A nanobody against a NIPSNAP domain-containing protein

The target was a NIPSNAP domain-containing protein from a Caldilineaceae bacterium.

Target sequence: MLVDRRILHIARDKMDEAVTILTQELARVSWQRPARVYRPAVAAFDQIIVEVEFENWEEMEGFWAGWNGAPETAEFWKMWAEVARPGGSRELWETTE

Starting nanobody, numbered sequentially along the chain: QVQLQESGGGLVQAGGSLRLSCAASGQTSSIFGMGWFRQAPGKEREFVALIILGNGRTYYADSVQGRFTISRDNAETTVYLQMNSLKPEDTAVYYCAAYNRLGGFVPGEDRYWGQGTQVTVSS

Backbone model:
């Protein structure tokens, strides 16, 4: 499995709202493979992690293209702009099982 | 910012071969992978192949597995796509892409794109 992990920067005091926005969007998209949002327990401040699992690179590319192309995603971007800061990073991981 | 320059497209008969090249220049330190997408008329752009620059691992779309080979030049940030056993359905504009490890969710910031090179496979 391929794990697409995105590390997102969150505006000060917006963590609860950011978690809600991401969790609602994951539910709306209803992806058939594991997808998760992580907030810090003991980690960098004002950062959030989103992980989505895919069978392979081709499936991952299809998923993001579909999401970015959907009209409903425009509402996500409006809400996200209120809670996000610039920056972030991306990591790609392969599971060993 | 990163600029991508593709070359090597053209017209070829079915069963033939072509080799595409893509050179990256500019601020390439955050680029972890490079690869190819293609877009046929009336269709959406689709993934073809990718190579990870750090470790050389490769990934292919099912439709090209075994016929296409992606490779890189270790001395420069340049990748190649060797396309063998070409079929008419491989006809498309081929775009080089460079994957940026920085730039979260923002569309257009997680990848850089070339201008494309036409590949036409005649029967």
């Amino acid at each position: 499995m391929l794990v697409d992990r995105r590390i997102l920067h969150i505006a000060r005091d917006k963590m609860d709202e950011a978690v809600t926005i991401l969790t609602q969007e994951l539910a709306r998209v209803s992806w058939q493979r594991p997808a998760r949002v992580y907030r810090p327990a003991v980690a960098a401040f004002d950062q959030i992690i989103v992980e989505v699992e895919f069978e392979n690179w081709e499936e991952m590319e299809g998923f993001w293209a579909g999401w970015n192309g959907a009209p409903e995603t425009a509402e996500f971007w409006k809400m996200w702009a209120e809670v996000a800061r610039p920056g972030g990073s991306r990591e790609l991981w392969e599971t060993t099982e | 910012q990163v600029q991508l320059q593709e070359s090597g497209g053209g017209l070829v008969q079915a069963g033939g071969s072509l080799r595409l090249s893509c050179a990256a220049s500019g601020q390439t330190s955050s680029i972890f992978g490079m690869g190819w997408f293609r877009q046929a008329p009336g269709k959406e752009r689709e993934f073809v192949a990718l190579i990870i620059l750090g470790n050389g691992r490769t990934y292919y779309a099912d439709s090209v597995q075994g016929r296409f080979t992606i490779s890189r030049d270790n001395a420069e940030t340049t990748v190649y796509l060797q396309m063998n056993s070409l079929k008419p359905e491989d006809t498309a504009v081929y775009y080089c892409a460079a994957y940026n490890r920085l730039g979260g969710f923002v569309p257009g910031e997680d990848r850089y794109w070339g201008q494309g090179t036409q590949v036409t496979v005649s029967s």

All structures and effects on binding were computed, not measured.

The first mutant carried L50K, in CDR2 of the binder, where leucine had packed on the target's W57. It was predicted to perform far worse than the starting design, which remained the incumbent. No reliable complex emerged, perhaps because a charged lysine was a poor substitute for a hydrocarbon side chain against the indole ring.

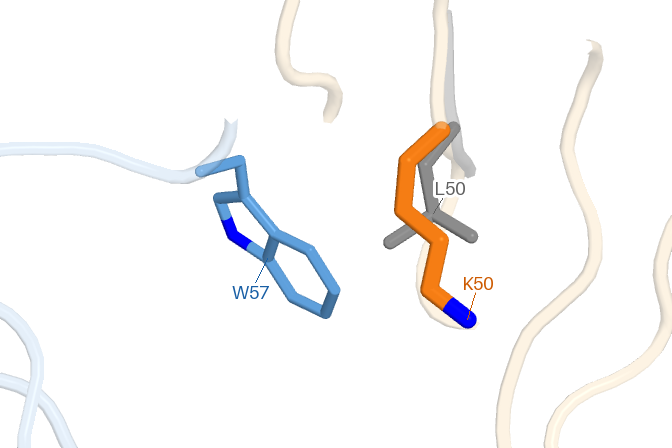
L50K beside target W57, with the old side chain gray, the new one orange and target residues blue. Dashes in these pictures mark polar contacts in a single prediction; the description keeps to bonds found in a majority of the models.

F32I, Y59V and F105Y were made together. F32 in CDR1 had rested on target L92, Y59 in CDR2 on target W57 and E94, and F105 in CDR3 among target R6, L8, L22, V50, W64, F76, W77 and W80. The mutant was likely a far poorer binder than the incumbent and could not be placed with confidence. Either the smaller side chains or a hydroxyl in the largely hydrophobic pocket could have been responsible.

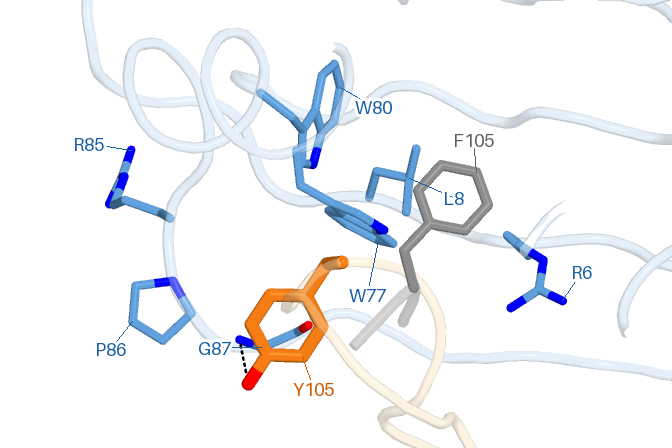
F105Y with target R6, L8, W77 and W80.

Another mutant combined N55D in CDR2 with E109N and R111Y in CDR3. Of the old residues, only R111 had a steady contact, a salt bridge to target E61. The predicted effect on binding was favorable, and this mutant became the incumbent. Y111 hydrogen-bonded to E61, while D55 and N109 made no lasting contact. The ion pair was evidently dispensable, although no single mutation could be credited.

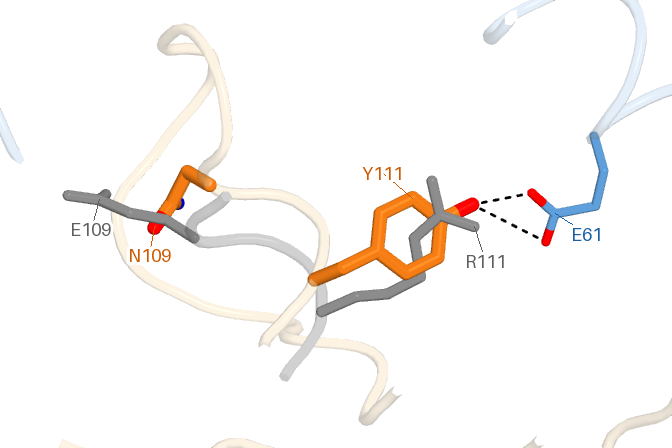
R111Y and E109N with target E61.

F32L, Y59G, Y99D and G104R came next. Besides the contacts of F32 and Y59, these affected two CDR3 residues: Y99, packed and hydrogen-bonded against target W57 and E61, and G104, paired backbone to backbone with target G87. The computed result was a large loss relative to the incumbent, with no credible binding pose. Removing so much aromatic surface at once was a plausible cause.

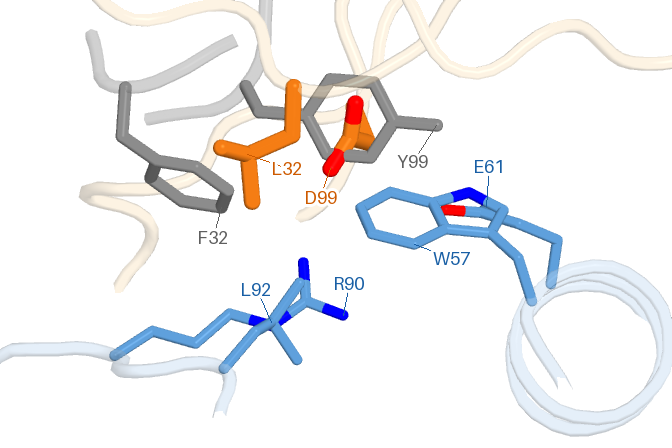
Y99D and F32L with target W57, E61, R90 and L92.

Y59L was tested alone. The tyrosine had packed on target W57 and E94 and hydrogen-bonded to the latter. The mutant was predicted to perform far worse than the incumbent, and its position on the target was uncertain. Hydrophobic bulk apparently could not replace a flat ring tipped with a hydroxyl, which may also help explain the earlier losses involving valine and glycine here.

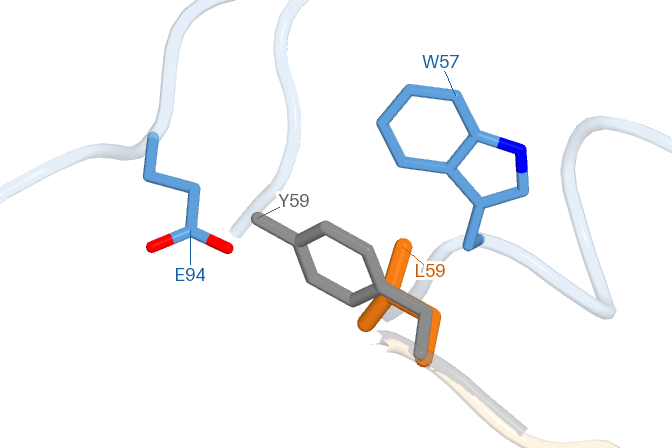
Y59L, laid onto the earlier design's pose, with target W57 and E94.

F105I changed the residue that, in the incumbent, lay against target R6, L8, W64, W67, F76, W77 and W80. The mutant was likely a poorer binder. Isoleucine still reached L8, F76, W77 and W80, but lost the others, along with a backbone hydrogen bond to W80. The binder's V106 and P107 gained some packing, yet the smaller, branched side chain probably filled this aromatic pocket less well.

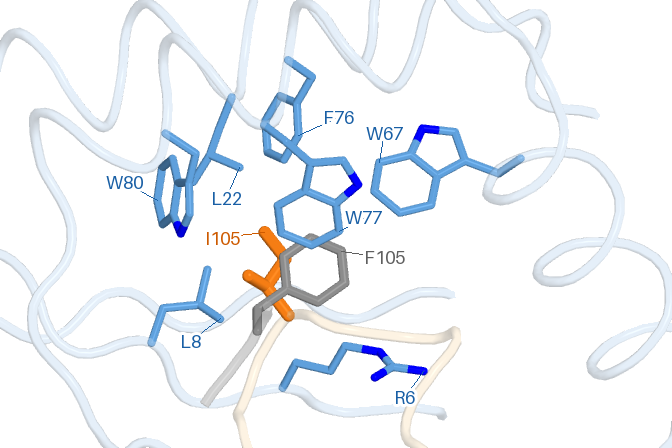
F105I with target R6, L8, L22, W67, F76, W77 and W80.

Y99N replaced the tyrosine that packed and hydrogen-bonded against target W57 and E61. Its predicted effect was unfavorable. Asparagine made no steady contact, although the binder's F105 now reached target L22. The short, neutral side chain seemed to give up the tyrosine's interactions without supplying any of its own.

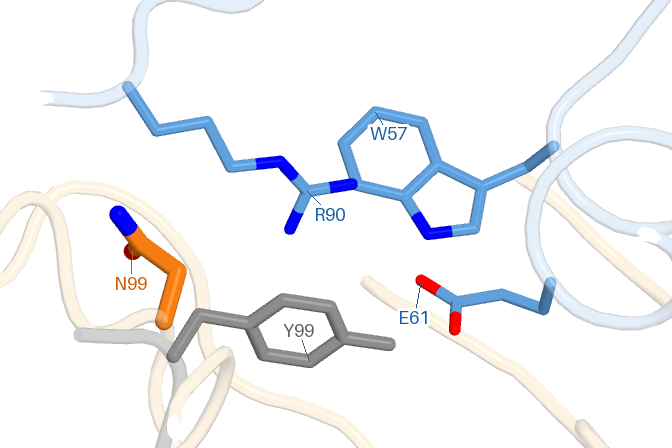
Y99N with target W57, E61 and R90.

Y59E, Y99S and R101Q altered both tyrosines on target W57, together with a CDR3 arginine whose backbone paired with that of target R90. The computed result was a large loss, and no dependable complex was obtained. Both tyrosines had already been sensitive to single mutations, so the glutamine could not be judged.

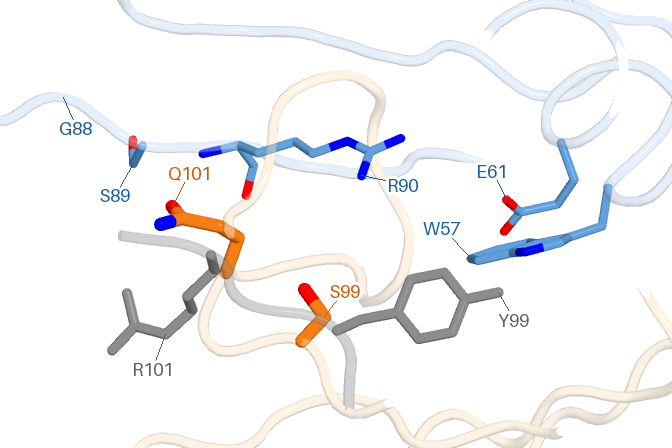
R101Q and Y99S, laid onto the earlier design's pose, with target W57, E61, G88, S89 and R90.

Y99E, R101L, V106D and Y111R all fell in CDR3. Y99 had engaged target W57 and E61, R101 the backbone of R90, and Y111 E61, while V106 only grazed W77. The mutant was predicted to perform on par with the incumbent and was not retained. E99 formed a salt bridge with target R90, L101 kept the backbone bond and packed on R90, and D106 packed on W77. R111 paired with E61. However, E99 lay near the like-charged E61 and R111 near the like-charged R90, so attraction and repulsion may have cancelled.

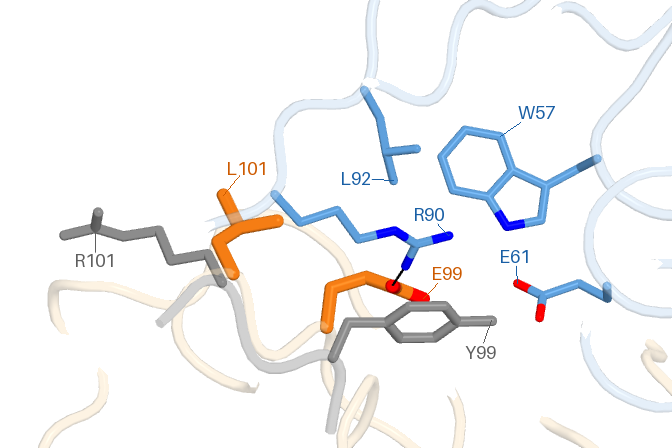
Y99E and R101L with target W57, E61, R90 and L92.

Y99E, R101L and V106D were then combined with G56D, at a CDR2 position without steady target contact, leaving Y111 in place. This mutant was likely a better binder and became the incumbent. E99 again bridged to target R90 despite the nearby E61, L101 kept its backbone bond, and D106 packed on W77. Elsewhere in CDR3, G104 bonded to target R6, F105 reached L22, and P107 moved from W77 to W64. D56 made no steady contact. Keeping a positive charge at 111 away from R90 may have helped, but G56D also distinguished this mutant from the previous one.

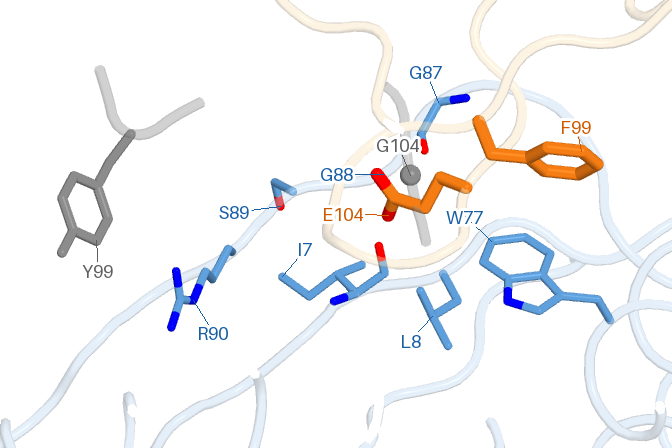

G104E and Y99F with target I7, L8, W77, G87, G88, S89 and R90.Between those two mutants, Y99F, G104E, P107A and Y111K had been tried on the preceding incumbent, in which Y99 engaged target W57 and E61, G104 the backbone of G87, P107 W77 and Y111 E61. The predicted effect was strongly unfavorable, with no trustworthy pose, and the cause could not be assigned to any one mutation. The design carrying G56D, Y99E, R101L and V106D was the one taken forward.



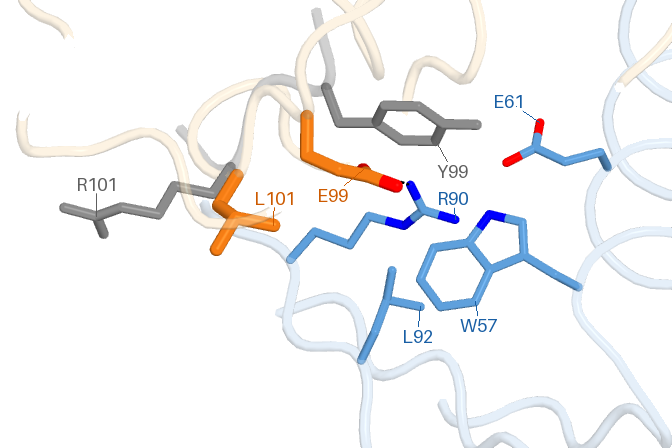
Y99E and R101L, in the mutant also carrying G56D, with target W57, E61, R90 and L92.

G104E, P107T and D110E followed. G104 had bonded through its backbone to target R6, P107 had packed on W64, W67 and N68, and D110 had formed salt bridges with R6 and R90. The computed result was a large loss. E104 lay against target P86 and G87, T107 against W77, and E110 kept R6 but exchanged R90 for N68. The loop had apparently shifted out of its favored seat.

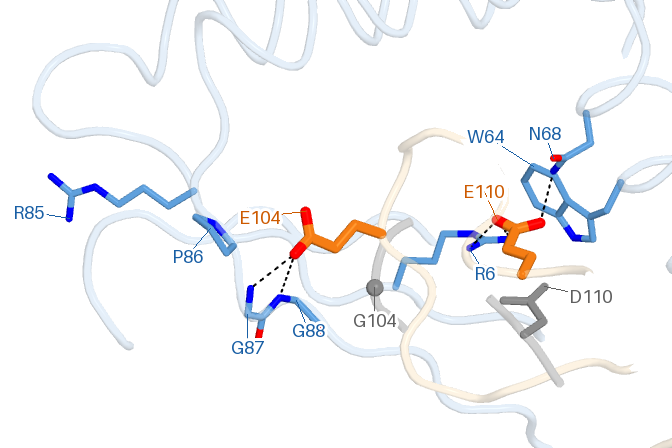
G104E and D110E with target R6, W64, N68 and G87.

R57I, G104A, D106P and D110G affected the binder's salt bridge from R57 to target E94, along with the CDR3 contacts to target R6, W77 and R90. The mutant was predicted to perform far worse than the incumbent and found no convincing placement. Lost charge pairing and altered backbone flexibility were both possible causes.

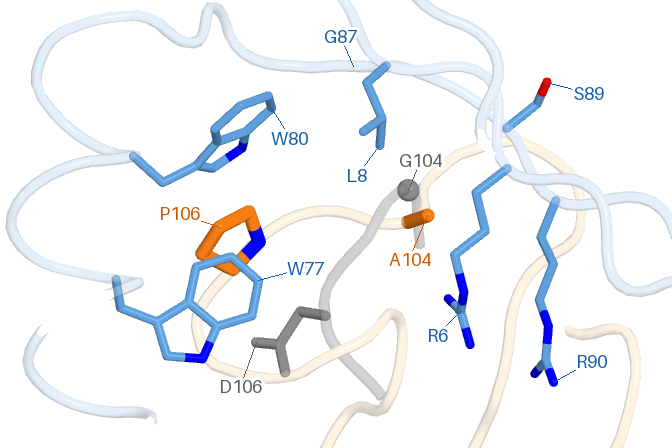
G104A and D106P with target R6, L8, W77 and W80.

L101R, P107E and Y111R replaced residues touching, respectively, the target's R90 backbone, its W64, W67 and N68, and its W57 and E61. The mutant was likely a far poorer binder. R101 kept the backbone bond, E107 moved to W77, and R111 paired with E61 but approached R90. The binder's D110 lost R90 and F105 lost L22, suggesting a disturbed loop for which new contacts from F32 and G103 did not compensate.

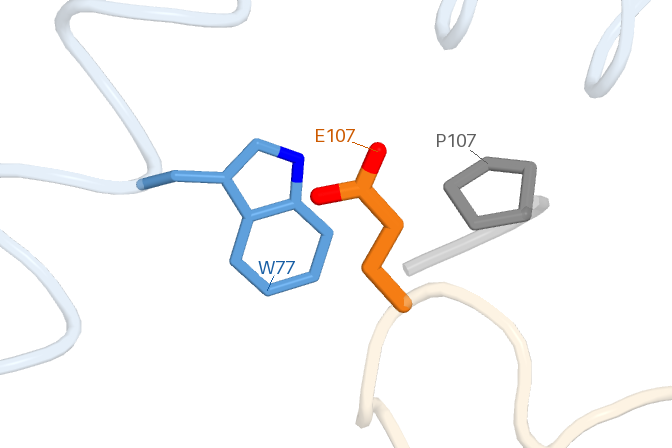
P107E with target W77, the old binder laid onto the new pose.

L102S changed a CDR3 leucine that only brushed target G88 and S89. The predicted effect was neutral, and the incumbent was kept. Serine still skimmed G88, so the side chain here probably contributed little.

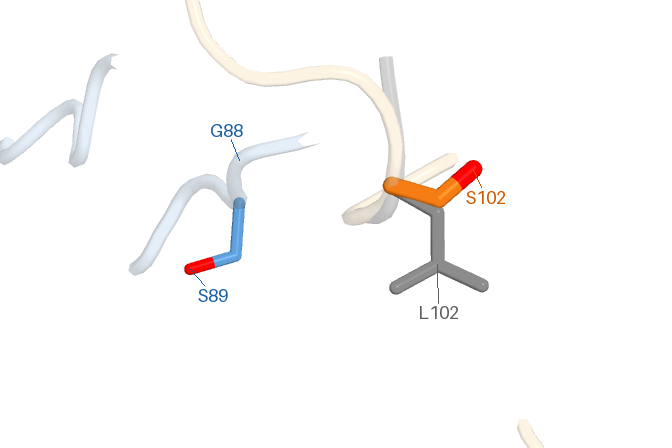
L102S with target G88 and S89.

L101P, D106L, D110Y and Y111R altered the binder's contacts with the target's R90 backbone, W77, the R6 and R90 pair, and W57 and E61, respectively. The computed result was a large loss, without a well-defined complex. Proline has no backbone amide hydrogen to donate and tyrosine cannot form the aspartate's salt bridges, and either could have mattered.

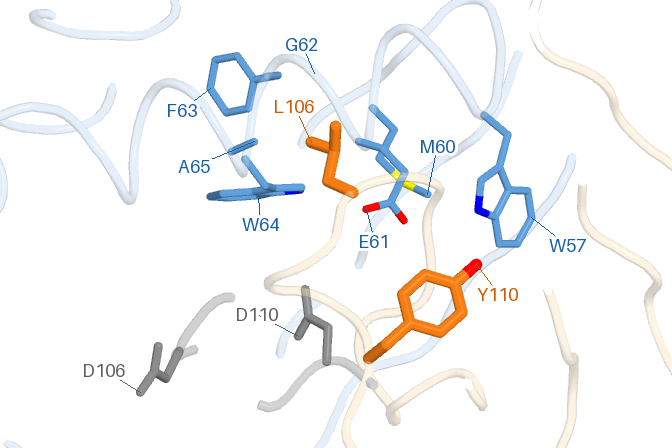
D106L and D110Y, laid onto the earlier design's pose, with target W57, E61 and W64.

I52L and R57K in CDR2 were joined with E99N and Y111V. The old residues had touched target W57, E94, R90, and W57 and E61, respectively. The mutant was predicted to perform far worse than the incumbent, and its pose was unresolved. The losses at 99 and 111 seemed likelier causes than the conservative CDR2 changes, though none was isolated.

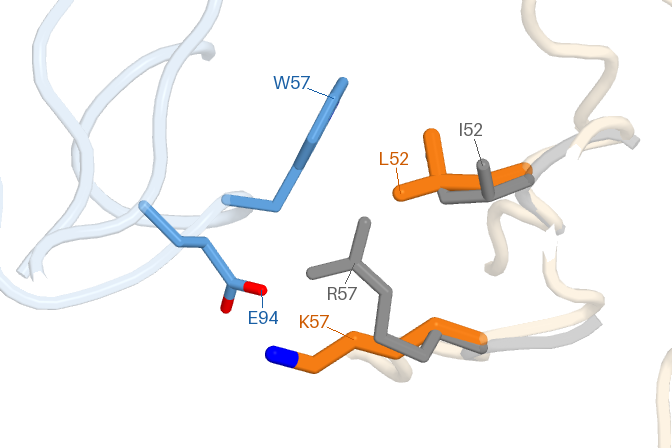
I52L and R57K, laid onto the earlier design's pose, with target W57 and E94.

I52N changed the isoleucine that packed on target W57. The mutant was likely a better binder and became the incumbent. Asparagine made no steady target contact, so the contacts did not explain the gain.

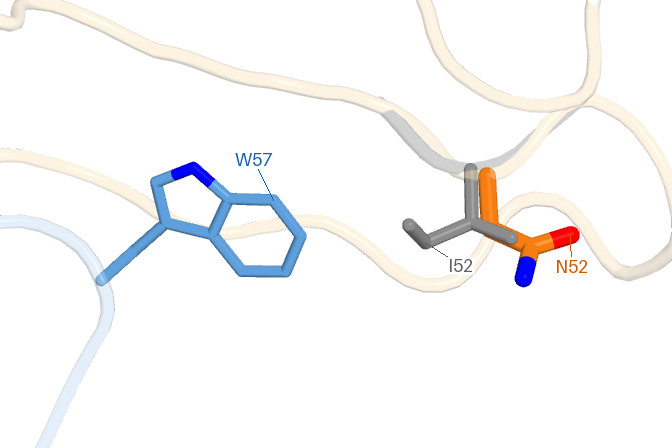
I52N with target W57.

The best design overall carried I52N, N55D, G56D, Y99E, R101L, V106D, E109N and R111Y. It was predicted to bind far better than the starting nanobody, with a confidently modelled interface.

Final sequence: QVQLQESGGGLVQAGGSLRLSCAASGQTSSIFGMGWFRQAPGKEREFVALINLGDDRTYYADSVQGRFTISRDNAETTVYLQMNSLKPEDTAVYYCAAENLLGGFDPGNDYYWGQGTQVTVSS

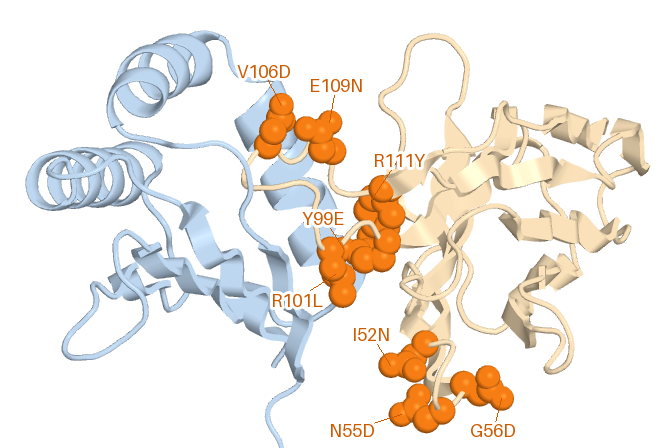
The final complex, with the target pale blue, the binder pale orange and side chains differing from the start as orange spheres.

The predictions favored phenylalanine at binder position 105, filling the target pocket lined by L8, L22, W64, W67, F76, W77 and W80. Around target W57 they favored L50 and, especially, Y59, which also bonded to E94. Framework F37 and F47, never varied, packed on target E61, with F47 also covering W57 and E58. The best design met target R6 and R90 with acidic residues, D110 reaching both and E99 reaching R90, and met E94 with R57 and E61 with Y111. Position 101 supplied a backbone bond, position 102 tolerated serine, and position 52 did better with asparagine than isoleucine.

The predictions disfavored lysine at 50, leucine at 59, asparagine at 99 and isoleucine at 105. Every mutant that replaced G104, P107 or D110 also fared far worse, although always with other mutations present, so those residues appeared safest left alone.